Design review of a minibinder against Enterovirga FlgN

The target was FlgN from Enterovirga, a member of a family of bacterial flagellar chaperones. The site was a long, mostly helical surface where nonpolar patches lay among charged side chains, many of them arginines. All structures and effects on binding described here were computed, not measured.

Target sequence: MQPQLGRERPSIGGPEEAERVLAAFAGTIAELESVLDAETEDLSSGRIRSALSREERKSDLAAGYLRGLELVRANAVALARFAPEAAGRLRHAHRGFRAALERNQAVIATARAVSEGLVKGVADEMARQSRPAGYGVSTPQPATGSPLVYSRRF

Starting binder, 69 residues: EDDDEDDLFFFFFEDEPDTSELLARLLPIEYDLKRDLKPLFKSSEDDDSEEPVEKKFKKELKKQLKKKK

The binder met the target through its first, second and fourth helices. Each candidate was built on the best design so far and compared with it. Below, changed residues belong to the binder, and the residues they touch belong to the target.

The first candidate was E30S, in the second helix. E30 had packed against E55, K58 and I108 and formed a salt bridge with K58, but it also lay near the like-charged E39. Put simply, the change was predicted to make the binder stick more tightly, and it was kept. S30 hydrogen-bonded to K58, so it probably preserved a polar partnership while relieving repulsion from E39.

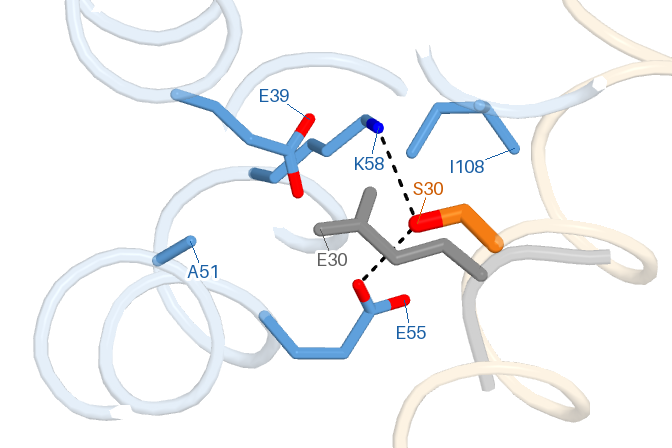
E30S near target E39, E55, K58 and I108, with the old side chain gray, the new one orange and target residues blue. Each close-up shows one of several predicted models, with close polar atoms joined by dashes; the text counts only contacts that most of the models share.

Next came D15K/L27M/P52E/E60K. D15 had bonded to R98, L27 had rested on A62, E60 on V114, and P52 had no lasting contact. The set appeared inconsequential for predicted binding and was dropped. K15 gave up a salt bridge to R98, M27 extended to K58 and S59, K60 stayed on V114, and E52 remained free. Small gains and losses may have cancelled.

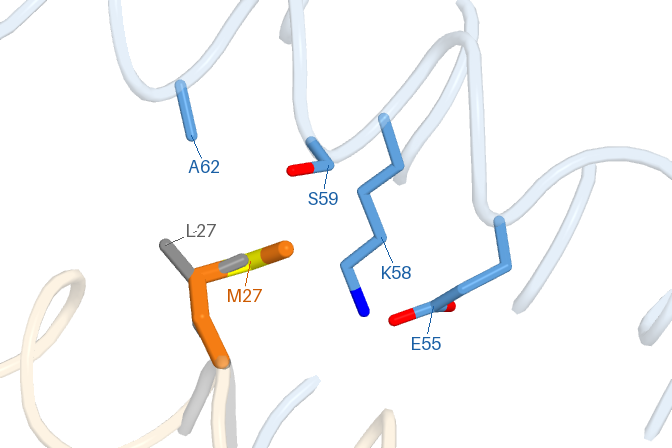
L27M with target E55, K58, S59 and A62.

F11W/F12W/F57K replaced three phenylalanines. F11 had made a backbone hydrogen bond to R91, F12 had touched A80 and A87, and the fourth helix's F57 had nestled among I48, A111, V114, S115 and L118. There was reason to expect weaker binding, and the set was discarded. The binder shifted, with W11 against R91, W12 against V72 and K57 against L118 and V122. Putting a charge in place of a well-enclosed ring was a plausible cause, though the tryptophans may have contributed.

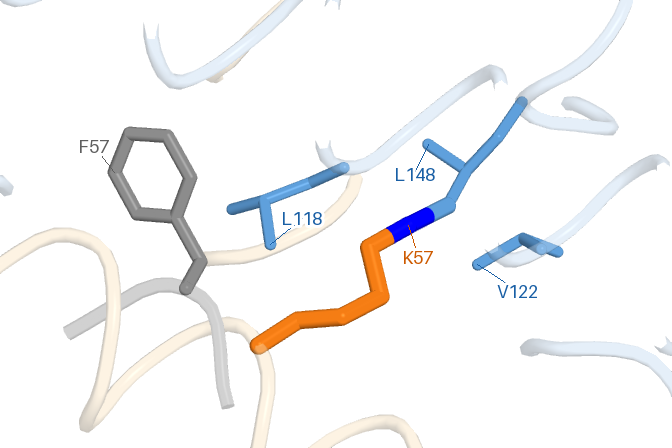
F57K with target L118, V122 and L148, the old binder overlaid on the new pose.

K62L altered a fourth-helix lysine that had leaned on S45 and hydrogen-bonded to its backbone. It was computed to be binding-neutral and was not kept. L62 lay along S44, S45 and G46, perhaps making up in packing for the lost bond.

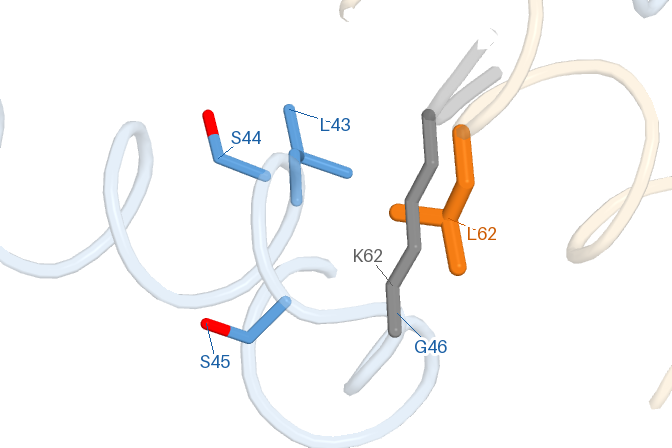
K62L beside target L43, S44, S45 and G46.

In F12L/S20N/L33F, F12 had sat on A80 and A87, S20 had grazed L66 and L69, and L33 had fitted against I108, A111 and R112. Predicted affinity fell far below that of the best design so far, and the candidate was set aside. L12 held only A87, N20 made no lasting contact, and F33 touched L43 and A111. The ring may have been too bulky for the leucine's place, but its effect was not isolated.

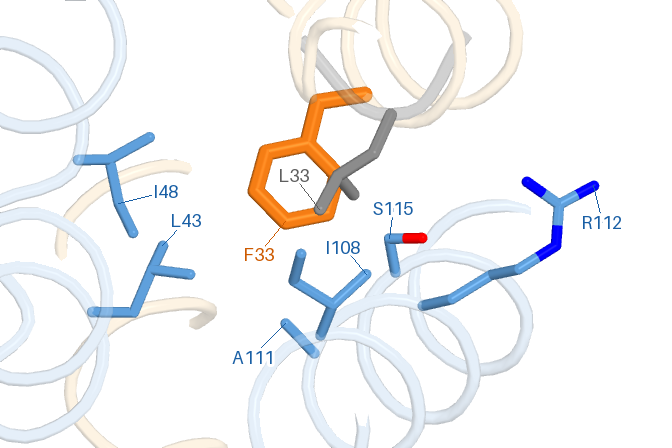
L33F among target L43, I48, I108, A111, R112 and S115.

L27K/L33V/L40P/E60Q involved the same L33, along with L27 on A62, E60 on V114, and L40, which only brushed V119. This binder was predicted to stick much less tightly and was dropped. It had no reliable placement, so no new contacts could be read. Proline can break a helix and valine has less reach than leucine, and either might have mattered.

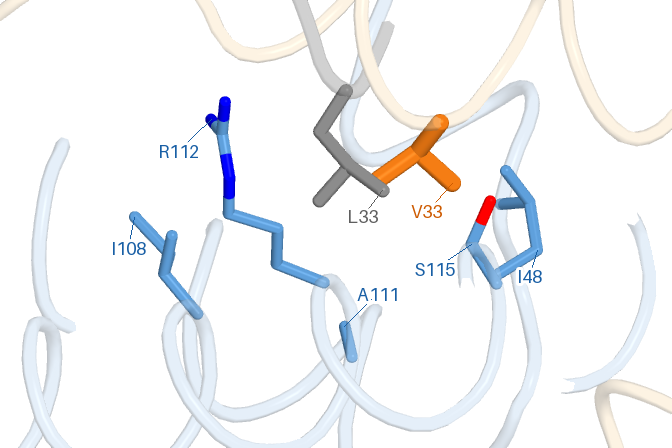
L33V with target I48, I108, A111, R112 and S115.

L22W/L26I/L27Y/S30T ran along the second helix. The binder's L22 had touched L101, E102 and Q105, L26 had touched Q105 and I108, L27 had touched A62, and S30 had bonded to K58. The set appeared detrimental to predicted binding and was not kept. W22 moved to R98 and L101, I26 to Y65 and L101, and Y27 to L66, while T30 lost the hydrogen bond. The larger and differently branched side chains probably fitted this face less well as a group.

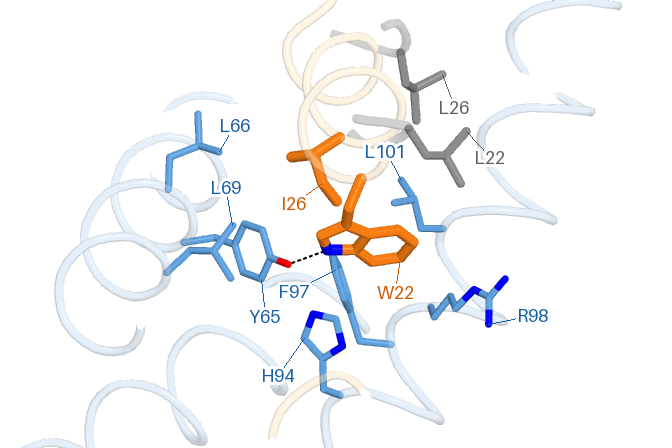
L22W and L26I with target Y65, L66, F97, R98 and L101, the old binder overlaid on the new pose.

L23R replaced a second-helix leucine lodged among A62, Y65 and L101. Binding was expected to be much weaker, and the leucine stayed. R23 touched only L66, and the binder shifted on the target. This nonpolar patch probably could not accommodate a long, charged side chain.

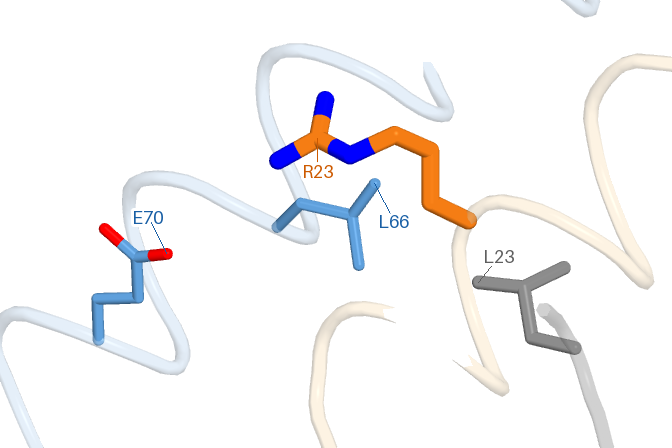
L23R near target L66 and E70, the old binder overlaid on the new pose.

In E14V/K34Y/E54L, E14 had only grazed R91, and E54 had formed a salt bridge with R49. K34 had paired with E39 and packed against L52 and E55, close to the like-charged K58. The set was a predicted gain for binding, and all three changes were carried forward. Y34 hydrogen-bonded to E39 and lay against A51, L52 and E55, while V14 and L54 made no lasting contact. Tyrosine may have suited this mixed surface by supplying a ring and a hydroxyl without repelling K58, although it was never tested alone.

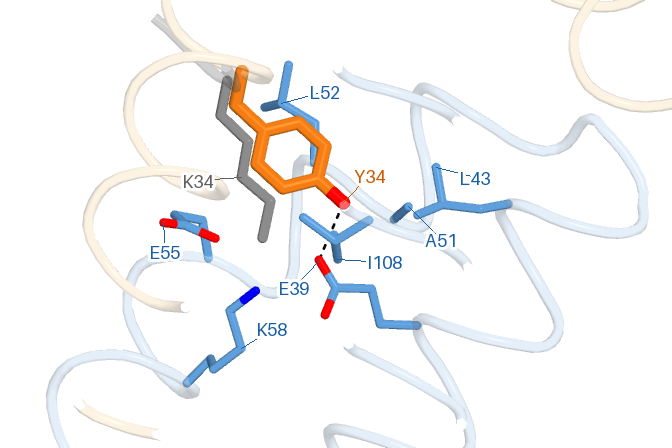
K34Y with target E39, A51, L52, E55 and K58.

L26M changed the leucine lying on Q105 and I108. Computed affinity matched that of the best design so far, and the change was not kept. M26 retained both contacts and added L101, suggesting that a flexible nonpolar side chain could do the same job.

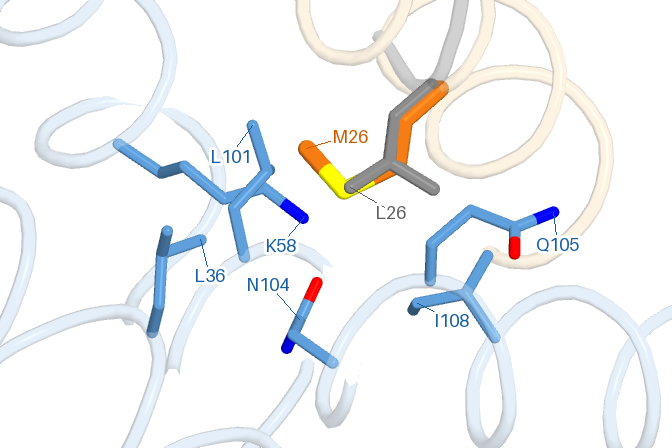
L26M with target L101, N104, Q105 and I108.

L33Q changed only the leucine that now rested on A111 and R112. The binder was predicted to stick far less tightly, and L33 was retained. No dependable pose emerged. Glutamine is close to leucine in size but polar, so the position probably needed nonpolar packing, and the earlier candidates with phenylalanine and valine hinted that shape mattered too.

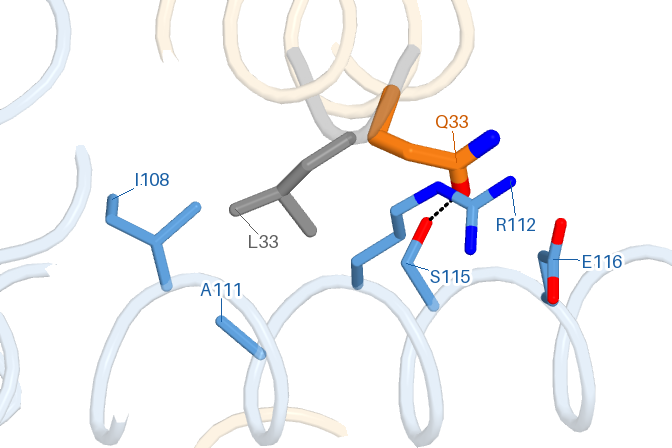
L33Q with target I108, A111, R112, S115 and E116.

In F12Y/K56I/F57L/L65Y, F12 had touched F25, L69, V72 and L90, and K56 had touched L118. F57 had filled its site between I48 and L118, and L65 had lain on S44, V107 and T110. The set appeared to harm predicted binding and was discarded. In a shifted pose, Y12 had only a backbone hydrogen bond to R91, and I56 stayed on L118. L57 held just I48 and V114, and the binder's Y65 just S44. Thinner packing at both ends of the interface was the likely reason.

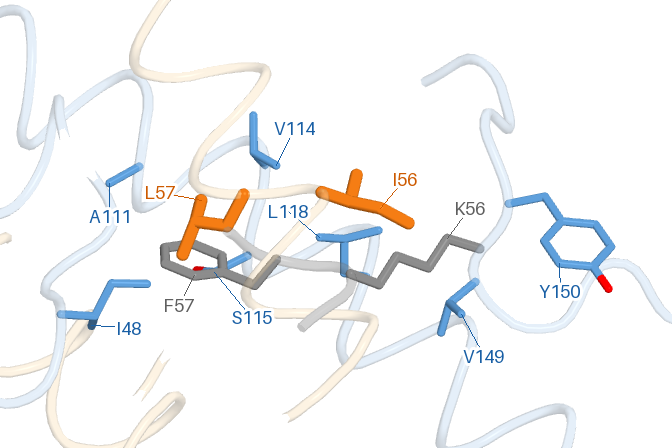
F57L and K56I with target I48, A111, V114, S115 and L118.

L8E/L27M/D36N/Q64A followed. L8 had touched A80 and A87, L27 had touched A62, Q64 had touched T110, and D36 had formed a salt bridge with R112. There was reason to expect stronger binding, and all four changes were adopted. N36 hydrogen-bonded to S115 and E116 and packed against V119, and M27 spanned K58, S59 and A62. E8 lost its contacts and A64 made only glancing ones. A neutral amide may have sat more comfortably than an acid beside E116, but no single change could be credited, and L27M had earlier been part of a neutral set.

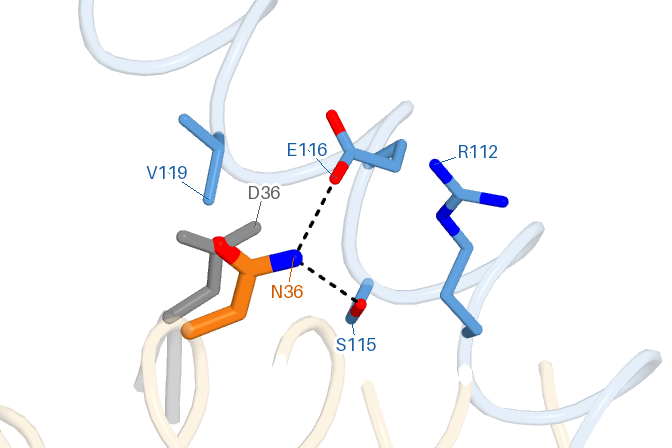
D36N with target R112, S115, E116 and V119.

E45H altered a third-helix glutamate that had leaned on R49. It was binding-neutral in the prediction and was not kept. H45 made no lasting contact, which suggested that the original one contributed little.

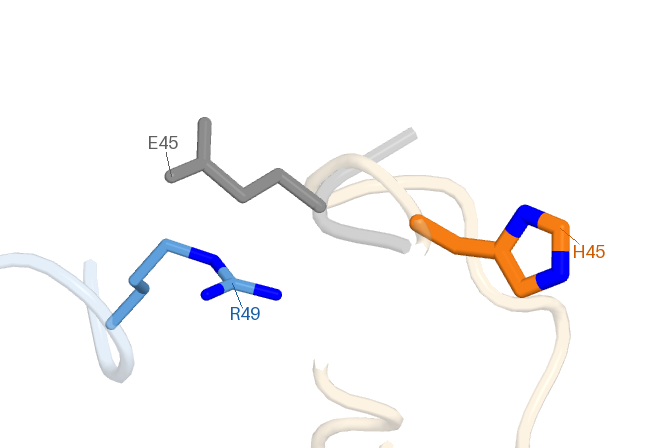
E45H near target R49.

K67I changed a lysine near the binder's C-terminus that had no regular partner on the target. Predicted affinity was level with the best design so far, and the lysine stayed. I67 also lay clear of the target, so its nonpolar surface presumably had nothing to cover.

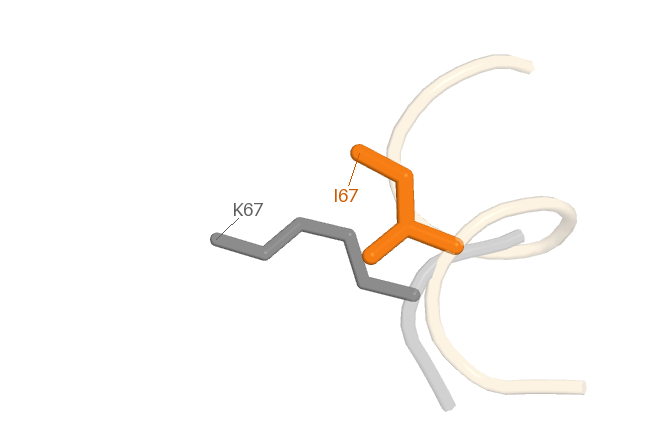
K67I, with no target residue near enough to draw.

K62L was tried again, in a design where K62 no longer held any lasting contact. The binder was expected to stick about as before, and the change was again left out. L62 touched S44 and S45, but this small polar edge apparently offered a leucine little.

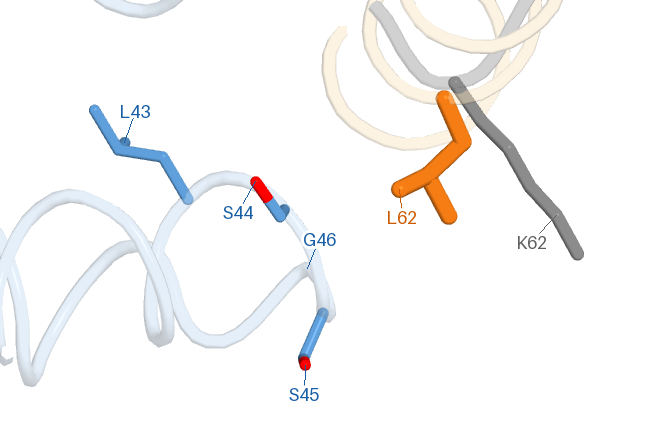
K62L with target L43, S44, S45 and G46.

T19G/L26T/L33T altered the second helix. T19 had packed against H94, F97 and R98 and hydrogen-bonded to R98, L26 had lain on Q105 and I108, and L33 on A111 and R112. The set appeared severely detrimental to predicted binding and was dropped. G19 lost its contacts, T26 met K58 instead, and T33 only brushed S115. Smaller side chains probably stripped packing from much of the helix, and glycine may also have loosened it.

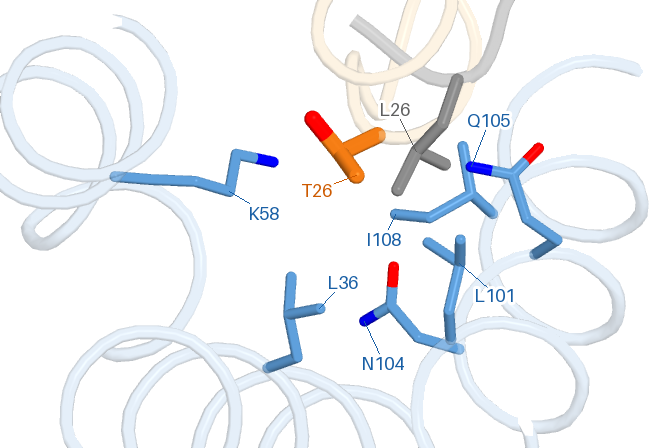
L26T with target K58, L101, Q105 and I108.

R25K exchanged a second-helix arginine that had no persistent target contact. Binding was expected to be neither stronger nor weaker, and the change was not kept. K25 likewise stayed off the target and preserved the charge, so the interface probably saw no difference.

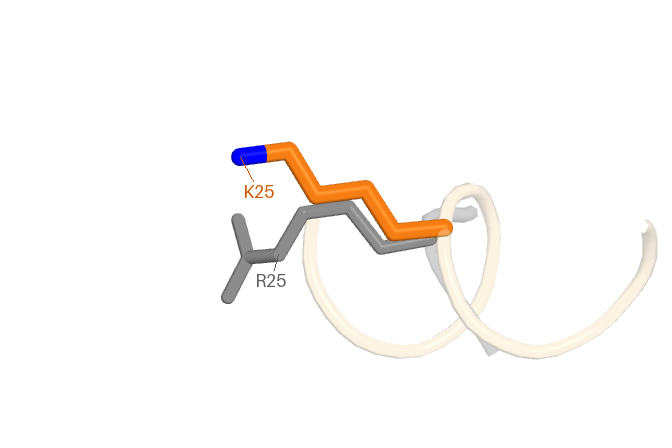
R25K, with no target residue within drawing range.

The best design overall combined E30S, E14V/K34Y/E54L and L8E/L27M/D36N/Q64A. It was predicted to bind far better than the starting binder, with a confidently modelled interface.

Final binder: EDDDEDDEFFFFFVDEPDTSELLARLMPISYDLYRNLKPLFKSSEDDDSEEPVLKKFKKELKKALKKKK

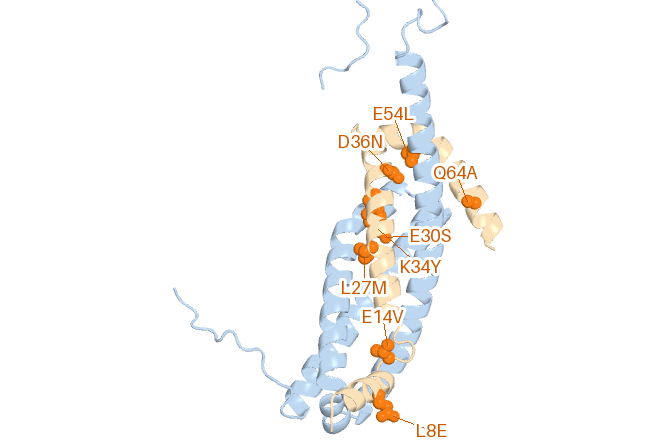
The final complex, with the target pale blue, the binder pale orange and side chains that differ from the start as orange spheres.

The predictions favored a nonpolar stripe along the binder's second helix. The clearest needs were leucine at position 23, against target A62, Y65 and L101, and leucine at 33, against target A111 and R112. Position 26 accepted leucine or methionine against target Q105 and I108. Evidence from combined changes also favored keeping the binder's F57, between target I48 and L118, and its first-helix phenylalanines, which covered the region around target V72, A80 and L90.

Beside that stripe, the predictions favored uncharged hydrogen-bonding side chains where the target mixed acids and bases. These were serine at binder position 30 for target K58 and, less certainly, tyrosine at 34 for target E39 and asparagine at 36 for target S115 and E116. The changes tried at binder positions 25, 45, 62 and 67 made little predicted difference. The things to avoid were a charge at position 23, a polar side chain at 33, and combinations that markedly shrank or enlarged the second helix's packing residues.